The target is the transcriptional regulator MraZ from a Clostridiales bacterium.

Target sequence: MDNSENNNSVNNAVTPENNGEKRAKRFIGSFNHGLDSKGRLVIPQGFREKLGETFCIAPSFDFQSVAIYPTEKWEERNETYERLGKLNPALNRYLEQFYALSFDEQTCDAQGRVLLPANIRQKILHDEKEMEITGANDHVRIAAVSSSGDIWNRFKDELPQLLEMIAGLETQKE

Starting binder sequence: SDDDEEYSDFDIRVGYYMIKVLEWRISGQDEFTKEEAKEILDFFKLVVEKKKKKDEEKYKEEIEMLNELIKSLEEALQ

Here is the predicted structure of the unmutated complex.
Amino acid sequence: MDNSENNNSVNNAVTPENNGEKRAKRFIGSFNHGLDSKGRLVIPQGFREKLGETFCIAPSFDFQSVAIYPTEKWEERNETYERLGKLNPALNRYLEQFYALSFDEQTCDAQGRVLLPANIRQKILHDEKEMEITGANDHVRIAAVSSSGDIWNRFKDELPQLLEMIAGLETQKE
Amino acid sequence: SDDDEEYSDFDIRVGYYMIKVLEWRISGQDEFTKEEAKEILDFFKLVVEKKKKKDEEKYKEEIEMLNELIKSLEEALQ
């Protein structure tokens, strides 16, 4: 009999109260859909149900894809980013750019479509029309199909450009 | 000190890598290769060393967070 442990054998899980909600909602799976002429994207039904009535649309932290968070998860991440900004004040201008492309209190329409804001479509999705919609555990990820690639290589190549975008710190210093 | 101001890009890079590793640990979506994890791990160890030499008490919370992320990366490299 092998070691078929399904986790780290650590019972650190904070169980929800004894109500009907037994575990955290998870986003799993991958789907492809196109944007319509107005910039709306059909969200798979399973994802819509987990997002709830309202949600937040934001860039991913590397600005290479779009993230859709349930409102509660969005609020949790904001607390984390605030703490990081206190630990590393140089990040505050980066976080300003991040929040400038973030849109809370978003909803799906009756056909299950979400309107992606125009600056998100232009700056993050580069006006591409074919989207990969992926479950990323606690949020939905939307990326242009054409932008698939080695995430690490893009990360290393784009960090200098990201620093330049934030480089108001160097310009402000001078 | 005056030298701290010349390392502002360094501080941004530290913060950006901390965010990336935190997001990886929380979401599990963007897995690192062993090579990528090793590069970040080495960078974090360098940052911890520099912060300790400069003023360990002042940077205590940052050092503690970096050490937690280092542990997470080391576990992934096993």

All structures and outcomes here are computed rather than measured, so read every effect on binding as a prediction.

The first candidate carries E23A in the binder's first helix. The starting design has no reliable placement on the target, so E23 has no known partners. Would this count as an affinity-maturing change?

Prediction: No, it erodes affinity. Removing the acidic side chain leaves the placement just as uncertain, and no contact explains the loss.

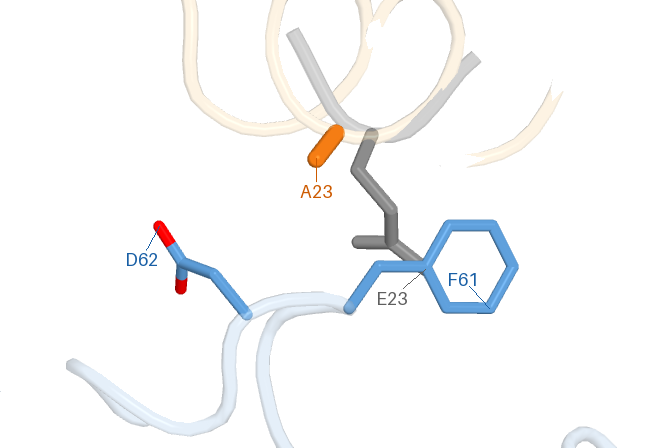
E23A near target F61 and D62, with the old binder laid onto the new pose; in close-ups the old side chain is gray, the new one orange and the target's residues blue. Here and below, any dashes link polar atoms that lie close in one sampled model; the text goes by what most predictions agree on, which may be fewer bonds.

I19, in the same helix, also has no assignable contacts. Were the binder to carry I19S, how would it fare?

Prediction: Likely worse than the starting design. There is still no dependable pose, although a small polar serine may give up useful hydrophobic surface.

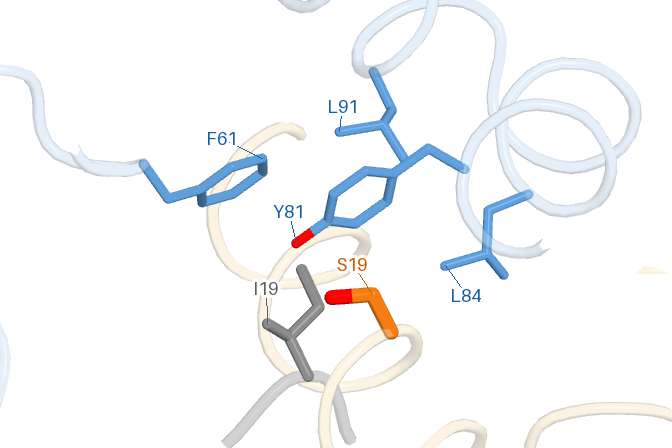
I19S with target F61, Y81, L84 and L91.

Binder T33 lies in a loop, again without known partners. In which direction does T33S push binding?

Prediction: Upward. A credible complex emerges, with S33 grazing target N12, A13 and V14. Such light contact hardly explains the gain, though losing a methyl group may let the loop settle. This becomes the best design so far.

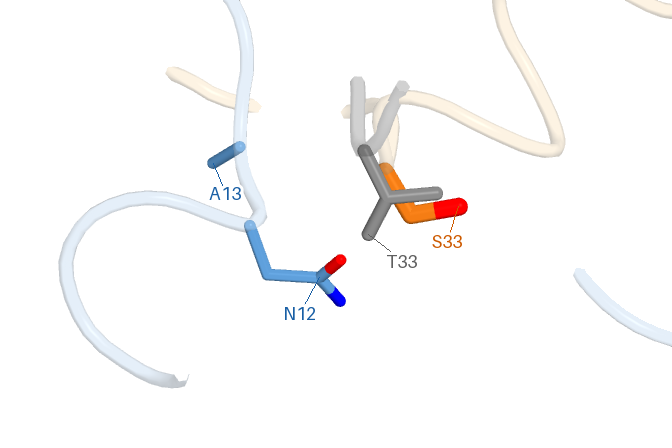
T33S beside target N12 and A13, with the old binder laid onto the new pose.

In the first helix, binder D9 brushes target M165, R13 rests against it, and W24 lies along target V14, T15 and P16, hydrogen-bonding to the V14 backbone. A37, in the second helix, just reaches V14. Which way does D9M+R13K+W24F+A37D shift affinity?

Prediction: Downward; affinity likely drops steeply. The binder no longer docks convincingly. Phenylalanine lacks tryptophan's hydrogen-bonding NH, and aspartate brings charge near a valine, but any of these mutations could be responsible.

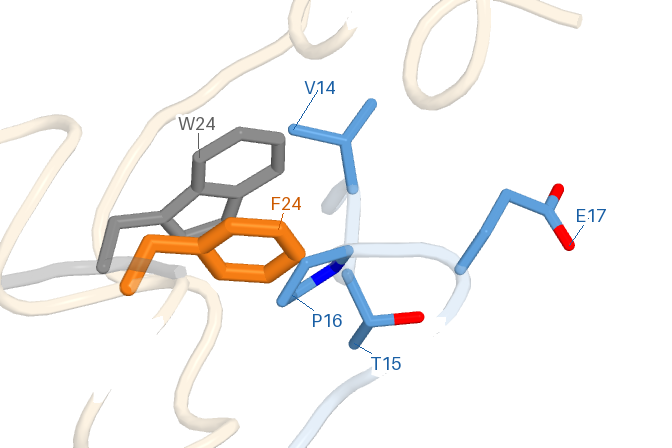
W24F with target V14, T15, P16 and E17, the variant laid onto the earlier design's pose.

E36, in the binder's second helix, lies against target F155. Would swapping the best design so far for the E36L variant improve our hit?

Prediction: No, a setback. The binder shifts and L36 finds no lasting partner. Binder Y16 gains target L159, while binder D30 loses target A13. Apparently an aromatic neighbor does not guarantee that a greasier side chain will fit.

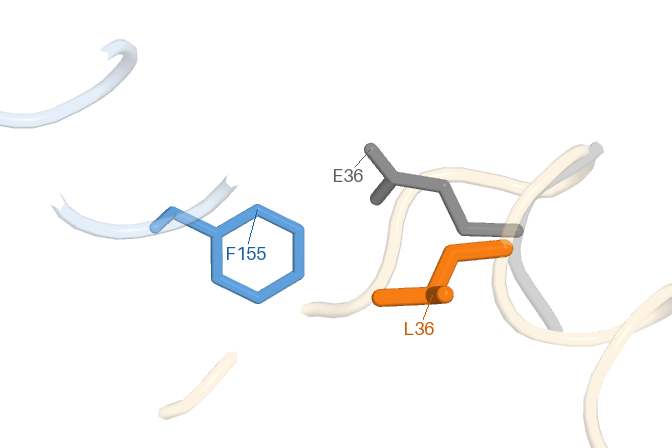
E36L and target F155, with the old binder laid onto the new pose.

Binder Y7, in a loop, leans on target P89 and A90, while D11 in the first helix forms a hydrogen bond with target N88 involving the backbone. What does Y7W+D11I do to complex formation?

Prediction: Complex formation is strongly disfavored. No trustworthy pose remains. The larger ring may fit poorly, or isoleucine may disturb the polar contact at N88; their effects cannot be separated.

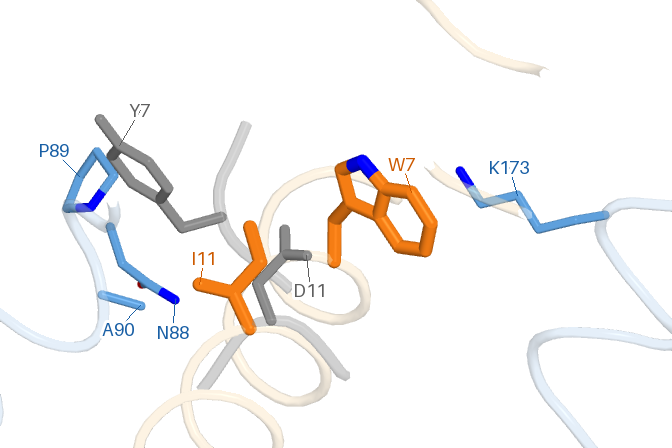
Y7W+D11I with target N88, P89, A90 and K173.

Binder E23 now has clear partners: it lies against target R77, forms a salt bridge with it, and hydrogen-bonds to target Y81. Binder E36 still meets F155. Would E23Q+E36R mature affinity?

Prediction: No, it erodes affinity sharply. The placement becomes unreliable. Glutamine keeps glutamate's shape but lacks the charge for a salt bridge, a plausible cause, although the charge reversal at position 36 may also contribute.

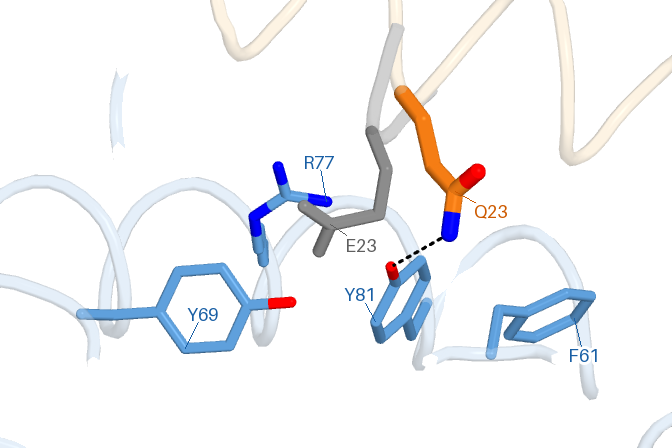
E23Q with target F61, Y69, R77 and Y81.

In the second helix, binder E39 skims target L159 and L163, and I40 presses on target F155. With E39A+I40K, how would the binder compare with the best design so far?

Prediction: Likely far worse. The model cannot settle on a complex. Putting a charged lysine against this hydrophobic stretch of target helix seems costly, though shortening E39 could share the blame.

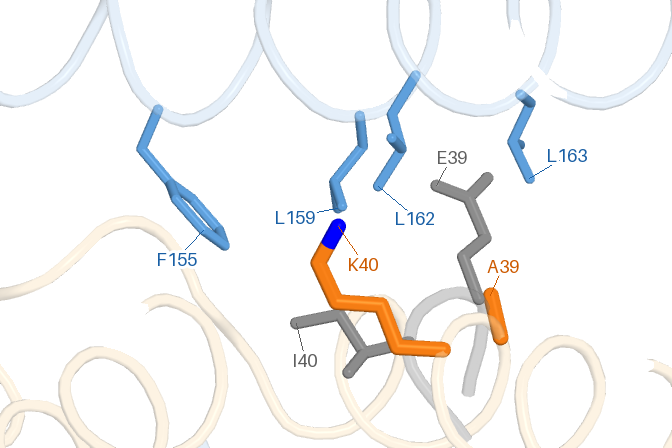
E39A+I40K with target F155, L159, L162 and L163, the variant laid onto the earlier design's pose.

Near opposite ends of the first helix, binder D11 and S27 have hydrogen bonds involving the backbone with target N88 and N137, respectively. Where does D11Y+S27I push binding?

Prediction: Downward, by a wide margin. The binder loses its defined position. Both mutations add bulk where the chains approach closely, which may disrupt those bonds, but neither is tested alone.

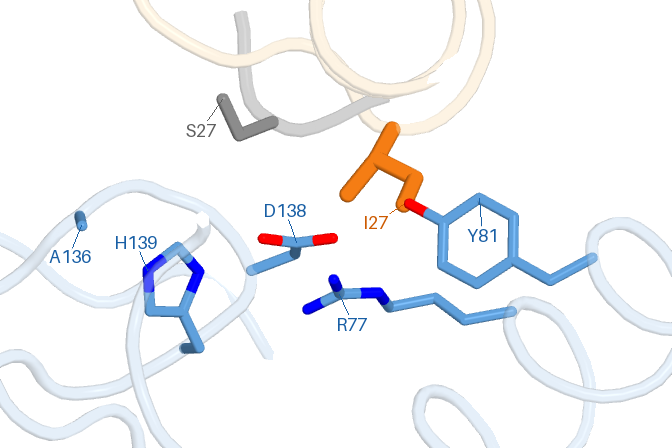
S27I with target R77, Y81, A136, D138 and H139.

Return to binder E23, with its salt bridge to target R77 and hydrogen bond to Y81. In which direction does E23K shift affinity?

Prediction: Downward; affinity likely falls a long way. This mutation alone abolishes the reliable pose, probably because lysine faces arginine with a like charge. Together with the alanine and glutamine candidates, it suggests that this spot needs an acid.

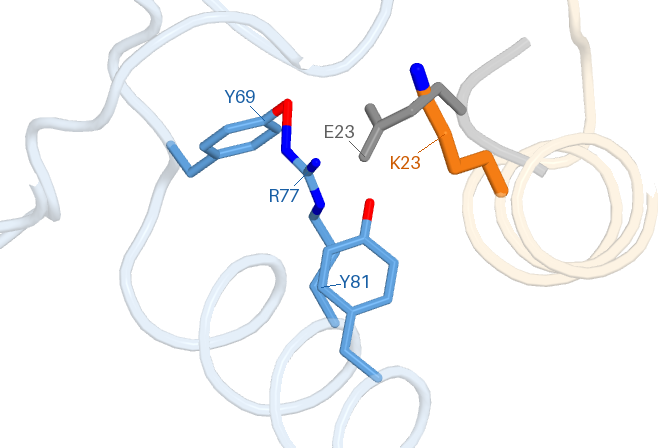
E23K with target Y69, R77 and Y81.

Binder Q29, in the loop after the first helix, rests on target A136. Would moving to the Q29I variant improve our hit?

Prediction: Yes, an improvement. I29 covers both A136 and N137. Elsewhere, binder I19 gains target Y94, and binder K20 and E23 reach target F61. The branched hydrophobic side chain may seat the loop and adjoining helix more snugly. Q29I joins T33S in the best design so far.

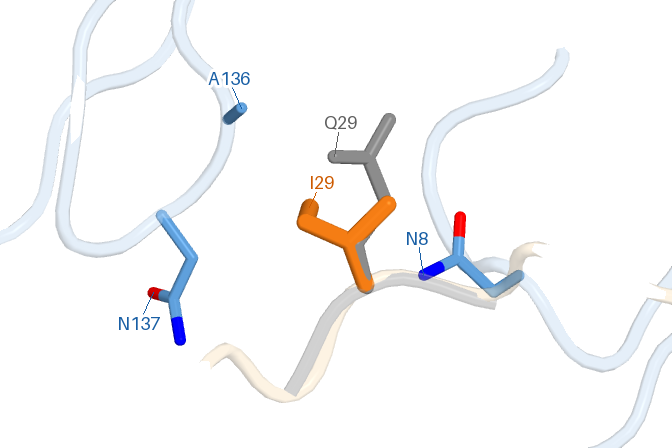
Q29I with target N8, A136 and N137.

In the first helix, binder I12 touches target A90, K20 lies on F61 and forms a salt bridge with E158, and I26 only grazes E76, R77, T80 and D138. Binder E31, in the following loop, brushes F61. How does I12F+K20M+I26M+E31P affect complex formation?

Prediction: Complex formation is favored. The binder repositions, with F12 nestling among target A90, L91, Y94 and L163. M20 spans F61 and F155, M26 settles against E76, R77 and T80, and P31 meets W152.

The K20 salt bridge disappears, as do binder Y16's hydrogen bond and packing with E158. Broader nonpolar contact seems to outweigh these losses, though no single mutation can take the credit. All are carried forward.

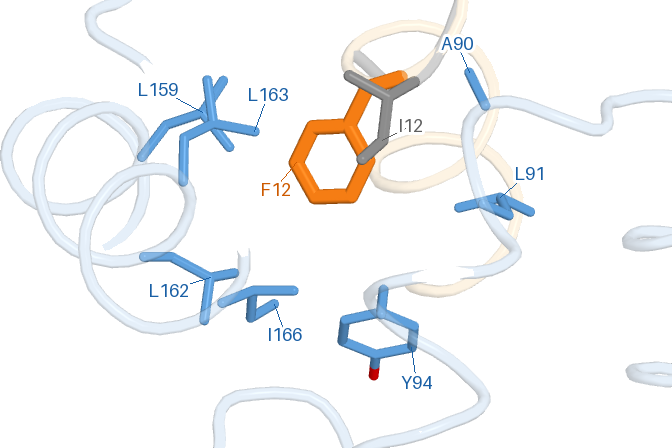
I12F with target A90, L91, Y94, L159, L162, L163 and I166.

Binder D9, at the start of the first helix, now has only a glancing contact with target L169. Is D9K an affinity-maturing change?

Prediction: No, it erodes affinity severely. No convincing complex survives. So faint an original contact does not explain so large a loss.

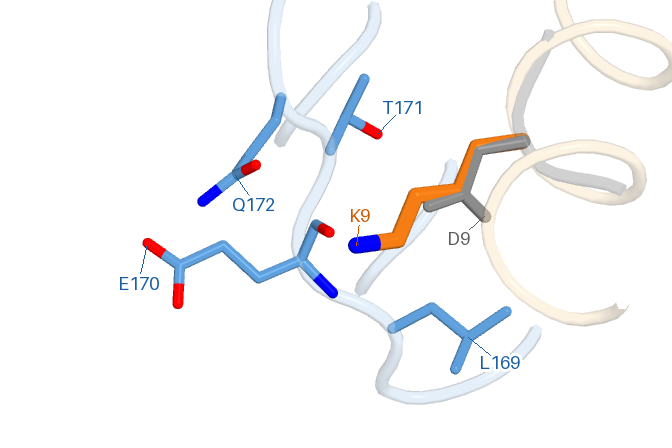
D9K with target L169, E170, T171 and Q172, the variant laid onto the earlier design's pose.

Start again from D9 and its light touch on target L169. How would the binder fare with D9E?

Prediction: Likely on par with the best design so far. The longer side chain keeps the charge and reaches target L163, but that contact apparently adds little. D9 stays.

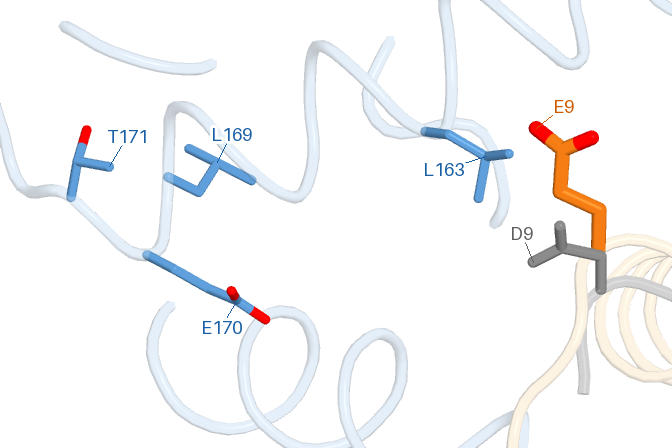
D9E with target L163, L169, E170 and T171.

Binder P31 sits against target W152, while E62, in the third helix, just brushes target L87. In which direction does P31I+E62K push binding?

Prediction: Upward. The pose adjusts, I31 packs against target F61, and K62 lightly touches L87 and N88. Binder W24 regains its packing on target V14 and T15 and its hydrogen bond to the V14 backbone. Replacing rigid proline may let the loop fit better, but the lysine's share is unknown. Both mutations enter the best design so far.

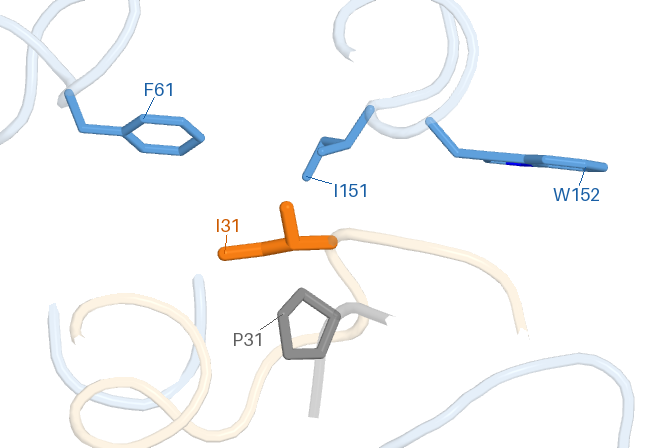
P31I with target F61, I151 and W152.

Binder I19 is now surrounded by target F61, Y81, L84, L91 and Y94. Binder W24 holds the V14 to P16 stretch, S27 has its backbone hydrogen bond with N137, and A37 grazes V14. Which way does I19W+W24I+S27H+A37L shift affinity?

Prediction: Downward; affinity likely plunges. The docking becomes uncertain. Tryptophan may overfill the pocket around position 19, and isoleucine cannot reproduce W24's broad ring or NH. The added bulk at positions 27 and 37 could matter too.

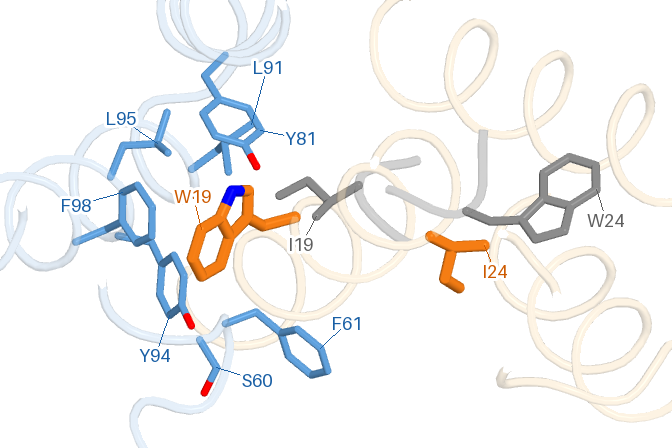
I19W+W24I with target S60, F61, Y81, L91, Y94, L95 and F98.

Binder D9 now skims target R93, and M65 in the third helix lies across target R83, L84 and L87. Would adopting D9K+M65Y improve our hit?

Prediction: No, it is a lateral change. Y65 keeps methionine's partners, and K9 has no stable contact. Binder E36 gains a hydrogen bond to target W152, while binder E6 loses its backbone bond to A90. D9K was very damaging earlier, so its effect seems to depend on the pose or on accompanying mutations. Neither mutation is kept.

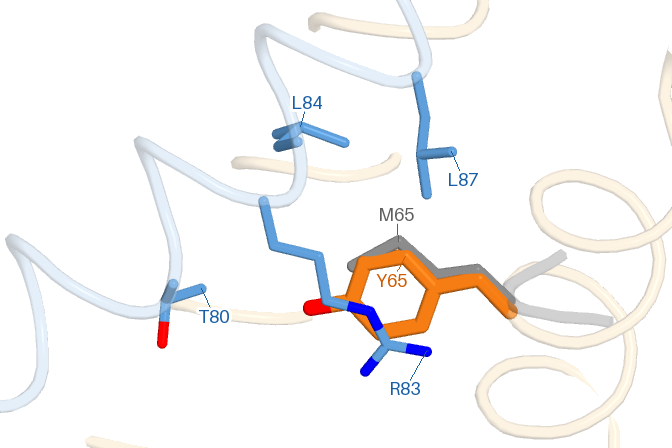
M65Y with target T80, R83, L84 and L87.

The best design overall is the P31I+E62K candidate, which differs from the start by I12F+K20M+I26M+Q29I+E31I+T33S+E62K. It is predicted to bind far better than the starting design, with a confidently modeled interface.

Final binder sequence: SDDDEEYSDFDFRVGYYMIMVLEWRMSGIDIFSKEEAKEILDFFKLVVEKKKKKDEEKYKEKIEMLNELIKSLEEALQ

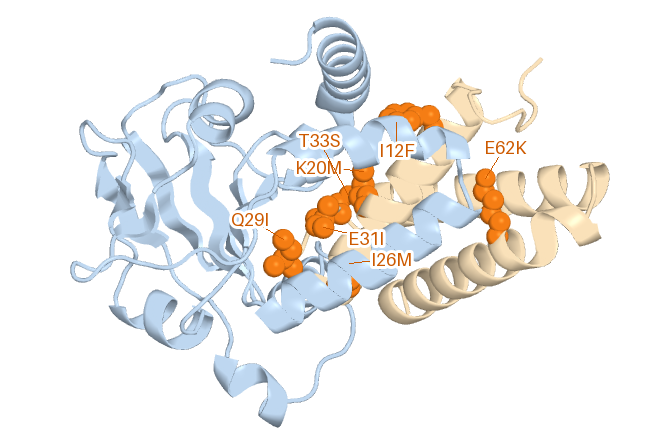
The whole final complex, with the target pale blue, the binder pale orange and side chains that differ from the start as orange spheres.

What, then, does this target want? The predictions favor a largely hydrophobic first helix. Binder F12, Y16, M18, I19, M20 and L22 cover the surface formed by target F61, Y81, L84, L91, Y94 and their neighbors, with a medium-sized nonpolar residue at position 19 and M26 extending the contact to E76, R77 and T80. Isoleucines at loop positions 29 and 31 meet target A136 and F61. From the other helices, I40 and E36 lie against target F155, and M65 against R83, L84 and L87.

Among the polar contacts, the best supported is an acid at binder position 23, facing target R77 and Y81. The predictions also favor serine at 33 and keeping W24 against the target's V14 loop, along with small polar D11 and S27 near N88 and N137, although the evidence for these last three comes from combined mutations.

Avoid removing or reversing the charge at 23, or putting serine at 19 or leucine at 36. Be wary of charge at 40, bulk at 11, 19 and 27, and lysine at 9, whose predicted effect varies with context.